Engineer: Which surface of the target does this antibody Fv cover?

Analyst: Mostly one helix of the nucleoid-associated protein GYA54_02330 from Candidatus Kuenenbacteria. The heavy chain (HC) covers a charged stretch, and the light chain (LC) its methionine-rich end. All structures and binding effects here are computed, and none has been tested experimentally.

Engineer: The target sequence is: MFGQIKDLYKLKQQAGQLQAMLKDETATAENGGVKITMNGNQEVIGVEINPDLPKEQQEKYLKEAFNEAVKKVQRLMAEKMMGMQ

The starting design is: VH: EVQLVQSGAEVKKPGASVKVSCKASGYSFTVEHIHWVRQAPGQGLEWIGGIDPDKGNTKYRQKFQGRVTMTADTSTSTVYMELSSLRSEDTAVYYCAREAVFVSPRSVSLTFDVWGQGTLVTVSS VL: DVQVTQSPSSLSASVGDRVTITCRSSQSLRGPSGRLFLSWYLHKPGKAPQLLIYEASNLYSGVPDRFSGSGSGTDFTLTISSLQPEDFATYYCMQWSGNGRTFGQGTKVEIK

Predicted starting complex, target first:
Amino acid sequence: MFGQIKDLYKLKQQAGQLQAMLKDETATAENGGVKITMNGNQEVIGVEINPDLPKEQQEKYLKEAFNEAVKKVQRLMAEKMMGMQ
Amino acid sequence: EVQLVQSGAEVKKPGASVKVSCKASGYSFTVEHIHWVRQAPGQGLEWIGGIDPDKGNTKYRQKFQGRVTMTADTSTSTVYMELSSLRSEDTAVYYCAREAVFVSPRSVSLTFDVWGQGTLVTVSS
Amino acid sequence: DVQVTQSPSSLSASVGDRVTITCRSSQSLRGPSGRLFLSWYLHKPGKAPQLLIYEASNLYSGVPDRFSGSGSGTDFTLTISSLQPEDFATYYCMQWSGNGRTFGQGTKVEIK
């Protein structure tokens, strides 16, 4: 029981440290002038659209830029988990 | 289908440079990193370094620092590795490899999941 | 620097044998979340290396389930439960660190 409580506290503290580190990291993806910026906790902190694009093209590029930004943030998370102990 | 296709074999003299290309296809080029690994005759695999093709950031194994340069051309989805001041011990098969992100409910990790076919570089006088 | 050392350097075995290869790290490869930063690769002459196992025990897609991995911290094992003719190859472990990647020296598995 006491060992499990200590383990849970340590895990929670490590998760908080990782979250704080990732909040300061950013990733940007851009397609067709549509740009998404995220921080390492996958919070969207910037969206730029290209108002000259037809709606269908804007939606396509937004989807691509969003999915690419997510992938880049996942890399940031993996690198912090692997290399920063 | 994800593919990495490398340039052909090279024969060089000591003191020369070699530039090997690695053309990527089947995925969004700037989302994953590209690394280089070599194998000299009778030896194991040796990591050389890697590049983030999005930002151009590089990381080299210390023994290659100052002799290796990696670059990326996003317009052609191609990574280049240039090794200068060649010596006979640089004779090896050079591989490019994609370092991809794997996400599962329990895991986010990096691994070399797709490799190029290899490029034989022979350094002889 | 983190070093990884494989054992044995080579072995000979028959089809159907159980084969065990070990990899030892000079430092713990256990991260804060308990993840193990070690992968296993297979390499045949004239072919590109192939990923078998990532994070010590996760089987890569398309890899036969006769391959398995286990380990804790510094000691890791690759097991082939029933060796097949196509498993003749050299096997490498690889660790990840913040400053680089390190392969073991390799284990050559020869089929009798």

Numbering runs sequentially along each chain rather than by an antibody scheme. Does binding survive HC Val31Trp intact?

Analyst: No, it is predicted to weaken greatly. This CDR-H1 valine rests against target Glu68 and Lys71, where tryptophan is probably too bulky. The variant has no reliable pose.

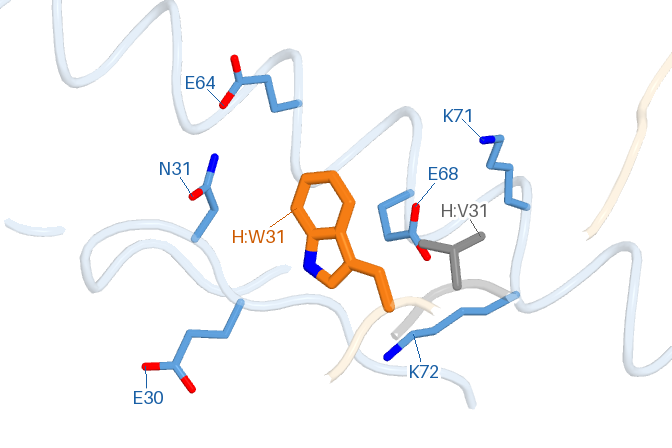
HC Val31Trp, with the old side chain gray, the new one orange, and target residues including Glu68 and Lys71 blue. The close-ups each come from a single predicted structure, whose polar contacts are dashed; the text goes by what most predictions agree on, which may be fewer bonds.

Engineer: Would you expect HC Asp54Ser with HC Leu110Gln to destabilise the complex?

Analyst: Yes, it is likely destabilised. In CDR-H2, Asp54 forms a salt bridge with target Lys72; in CDR-H3, Leu110 lies against target Arg75, Ala78 and Met82. Losing either the charge or the hydrophobic packing could be responsible, but the variant's placement is uncertain.

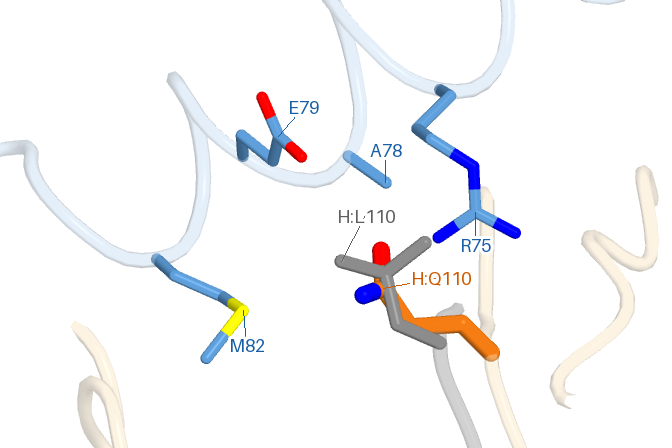
HC Leu110Gln with target Arg75, Ala78, Glu79 and Met82.

Engineer: Does the HC Val103His variant bind less or more avidly than the best design so far?

Analyst: About equally avidly, by prediction. Valine in CDR-H3 leans on target Gln74, whereas histidine only grazes it, so that contact seems to matter little. Valine stays.

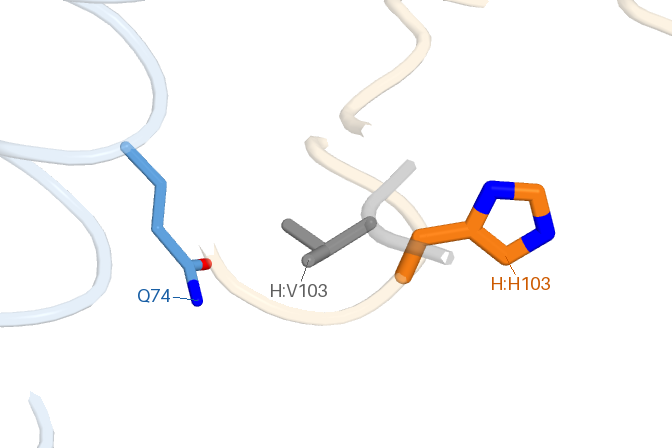
HC Val103His with target Gln74.

Engineer: Does binding survive HC Leu110Asp with LC Gly31Met?

Analyst: No, predicted binding weakens sharply, and no dependable pose emerges. Gly31 in CDR-L1 only brushes target Gln85. Aspartate would replace the leucine's packing with a negative charge near target Glu79, a plausible penalty, though the methionine may contribute.

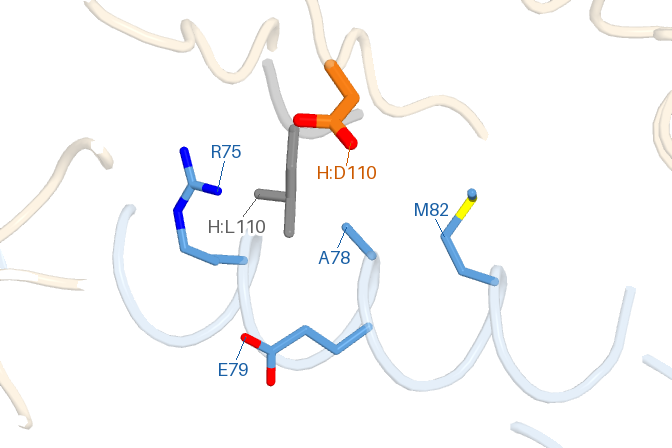
HC Leu110Asp with target Arg75, Ala78, Glu79 and Met82.

Engineer: Would HC Val31Ser with LC Trp96Val destabilise the complex?

Analyst: No, stability likely stays about the same. Serine trades valine's packing for glancing contacts with target Glu68, Lys71 and Lys72, while CDR-L3 position 96 still meets target Met82. Elsewhere, LC Pro32 gains target Met81, but LC Arg101 approaches the like-charged target Arg75. Gains and losses may cancel, and the pair is not kept.

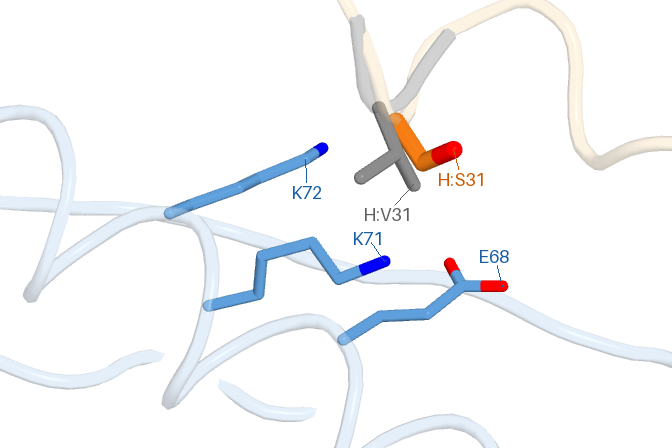
HC Val31Ser with target Glu68, Lys71 and Lys72.

Engineer: Is binding less or more avid with HC Asp54Glu and HC Phe102Tyr?

Analyst: It is modelled as about equally avid. Glutamate preserves the salt bridge to target Lys72, suggesting that either acid serves. Neither aromatic residue at CDR-H3 position 102 steadily contacts the target, and LC Pro32 loses target Gln14. The starting design stands.

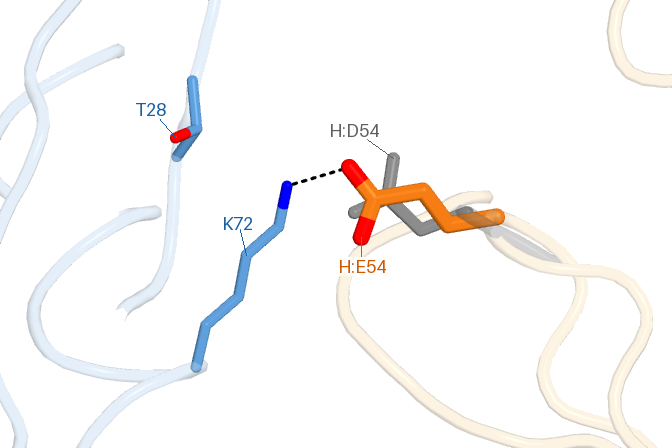
HC Asp54Glu with target Thr28 and Lys72.

Engineer: Does binding come through HC Glu32Trp and HC Val101Gln intact?

Analyst: No, it is expected to weaken greatly. Glu32 in CDR-H1 forms salt bridges with target Lys71 and Arg75. Val101 in CDR-H3 makes a backbone hydrogen bond to that lysine and sits against target Gln74 and Arg75. The variant cannot be placed reliably, so lost charge pairing and disrupted packing are only possible causes.

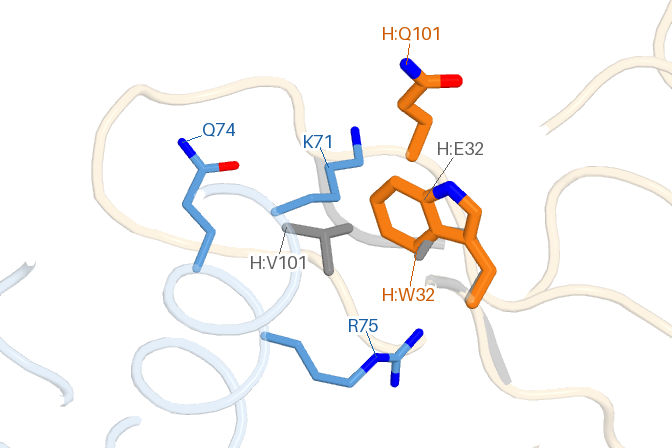
HC Val101Gln and Glu32Trp, laid onto the earlier design's pose, with target Lys71, Gln74 and Arg75.

Engineer: Would you expect HC Glu99Ile with HC Val103Ala to destabilise the complex?

Analyst: Yes, it is likely destabilised, and its geometry is uncertain. Glu99 in CDR-H3 holds target Arg75 through a salt bridge and a backbone hydrogen bond, despite lying near target Glu79. Losing the bridge may outweigh any relief of repulsion, though alanine could also cost packing against target Gln74.

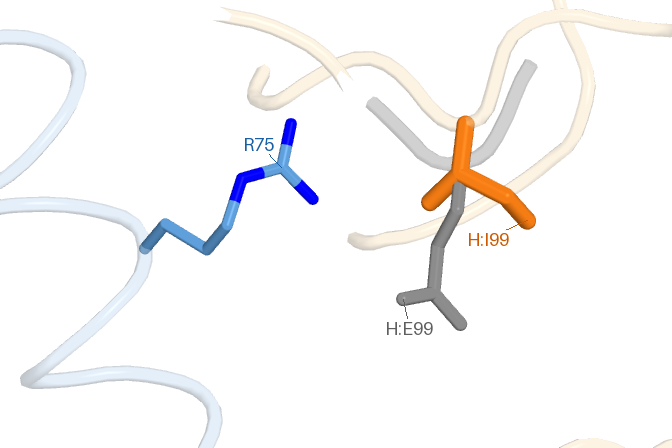
HC Glu99Ile with target Arg75.

Engineer: Does LC Trp96Val alone bind less or more avidly?

Analyst: More avidly, by prediction, and it becomes the best design so far. Both side chains contact target Met82, so the contacts don't explain the gain. The result does suggest that HC Val31Ser offsets this benefit when the two are paired.

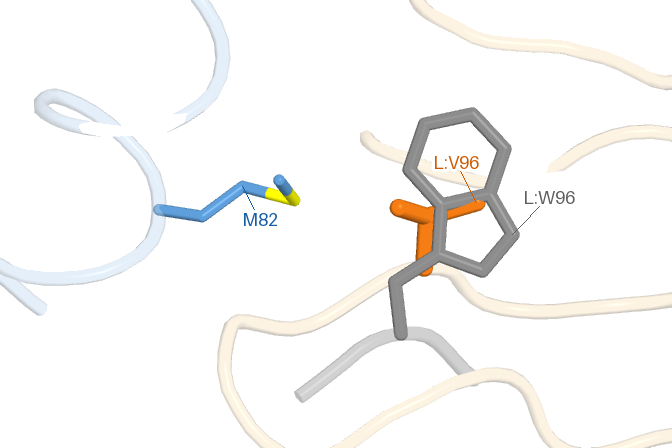
LC Trp96Val with target Met82.

Engineer: On that background, does binding survive LC Gly31His with LC Phe37Leu?

Analyst: Yes, it is predicted to stay about intact. In CDR-L1, position 31 swaps a faint contact with target Gln85 for one with Met81, and leucine retains phenylalanine's contact with target Met82. HC Val101 loses target Gln74 and HC Leu110 loses target Ala78, with no evident net cost. Neither mutation is kept.

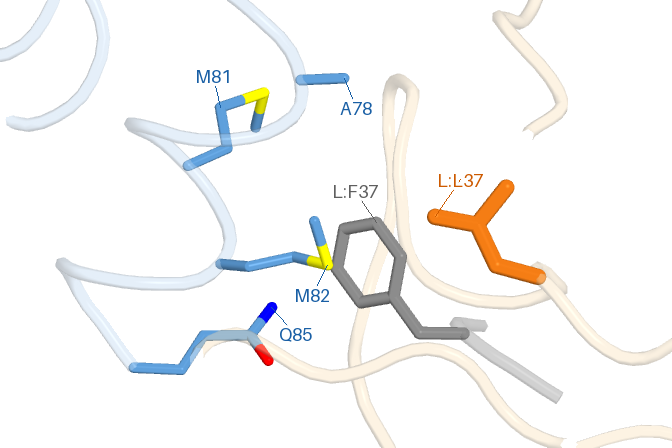
LC Phe37Leu with target Ala78, Met81, Met82 and Gln85.

Engineer: Would HC Val108Pro destabilise the complex?

Analyst: No, stability is likely about unchanged. This CDR-H3 valine touches target Gln74 and Ala78; proline keeps both and adds Met77. Either compact, nonpolar residue appears to fit, and valine remains.

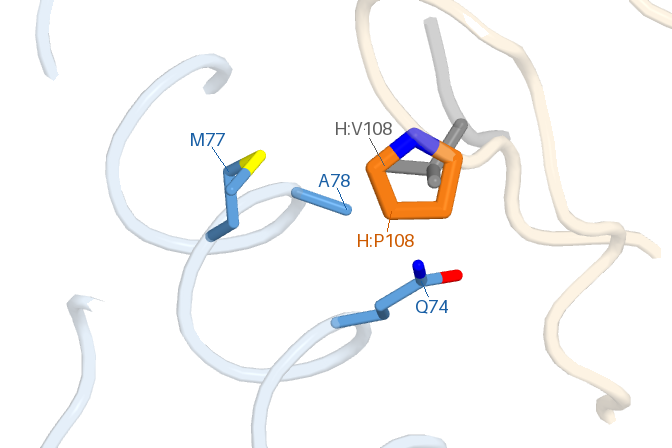
HC Val108Pro with target Gln74, Met77 and Ala78.

Engineer: Does the variant with HC Ser28Gly and HC Leu110Pro bind less or more avidly?

Analyst: Less avidly, as modelled. Glycine in CDR-H1 gives up serine's hydrogen bond and packing with target Glu68. Proline keeps target Ala78 but exchanges Arg75 for Met82, and may constrain the loop. Either mutation could account for the decline.

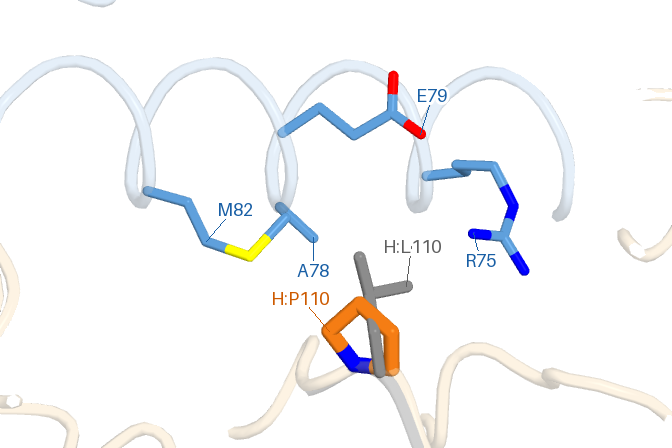
HC Leu110Pro with target Arg75, Ala78, Glu79 and Met82.

Engineer: Does binding survive LC Val96Ala with LC Gly98Pro?

Analyst: Yes, and it is predicted to improve, so both are carried forward. Alanine largely withdraws from target Met82, while proline settles against that methionine, which glycine only skims. LC Pro32 also gains target Leu11, and LC Phe37 gains target Ala78. Proline may add nonpolar surface and stiffen CDR-L3, but the two mutations' contributions cannot be separated.

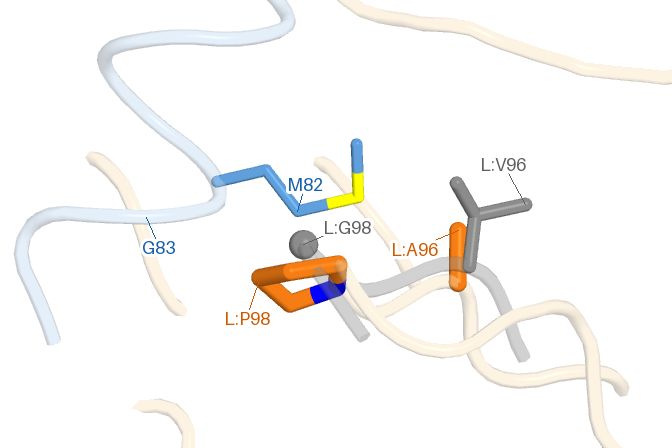
LC Gly98Pro and Val96Ala with target Met82 and Gly83.

Engineer: Would you expect LC Leu29Val with LC Pro32Leu to destabilise that complex?

Analyst: No, its stability likely stays about the same. Position 29 loses a faint contact with target Gln85, position 32 leaves target Leu11 and Gln14, and LC Leu36 leaves target Met81. These CDR-L1 contacts seem dispensable, though the pair is not adopted.

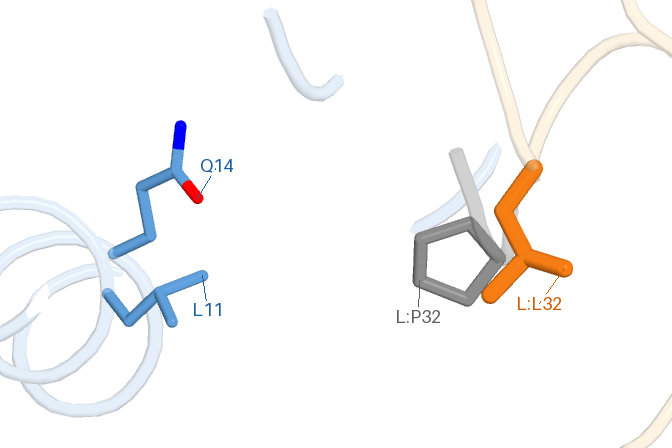
LC Pro32Leu with target Leu11 and Gln14.

Engineer: With HC Ser107Lys and LC Phe37Ile, is binding less or more avid than in the best design so far?

Analyst: It is predicted to be less avid. Phenylalanine spans target Ala78, Met81 and Met82, whereas isoleucine reaches only Met82. HC Leu110 gains that methionine, but LC Pro32 loses target Leu11 and LC Leu36 loses target Met81. Since leucine is tolerated at LC 37 in an earlier background, isoleucine's branching may fit poorly. Neither residue at CDR-H3 position 107 steadily contacts the target, yet the added charge could matter too.

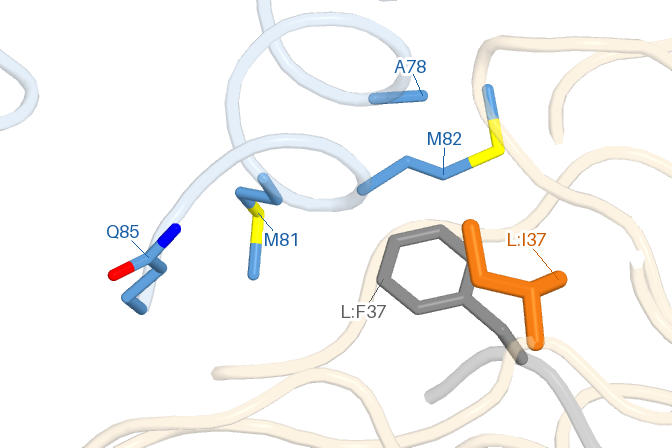
LC Phe37Ile with target Ala78, Met81, Met82 and Gln85.

Engineer: Which design is best overall?

Analyst: The one carrying LC Trp96Ala and LC Gly98Pro relative to the start. It is predicted to bind far better than the starting design, with moderate confidence in the modelled interface.

Its sequence is: VH: EVQLVQSGAEVKKPGASVKVSCKASGYSFTVEHIHWVRQAPGQGLEWIGGIDPDKGNTKYRQKFQGRVTMTADTSTSTVYMELSSLRSEDTAVYYCAREAVFVSPRSVSLTFDVWGQGTLVTVSS VL: DVQVTQSPSSLSASVGDRVTITCRSSQSLRGPSGRLFLSWYLHKPGKAPQLLIYEASNLYSGVPDRFSGSGSGTDFTLTISSLQPEDFATYYCMQASPNGRTFGQGTKVEIK

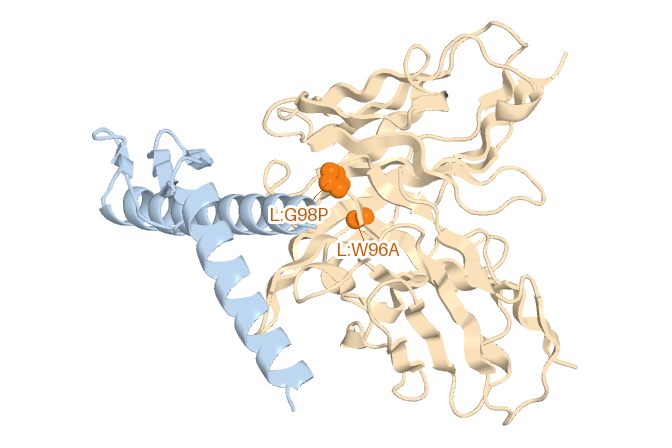
The whole final complex, target pale blue and binder pale orange, with LC Ala96 and Pro98 as orange spheres.

Engineer: What does this target want from a binder?

Analyst: The predictions favor acidic side chains facing target Lys71, Lys72 and Arg75: glutamate at HC 32 and 99, and either acid at HC 54. Around them, they favor keeping HC Ser28 and His33 for hydrogen bonds, and HC Val31, Val101 and Leu110 for nonpolar packing. Near target Met82, they favor a small residue at LC 96, proline at LC 98 and phenylalanine, or perhaps leucine, at LC 37. HC 103, HC 108 and LC 32 appear more permissive.

They disfavor tryptophan at HC 31. On the less certain evidence of paired mutations, they also disfavor removing those acids, putting a polar residue or proline at HC 110, and using isoleucine at LC 37.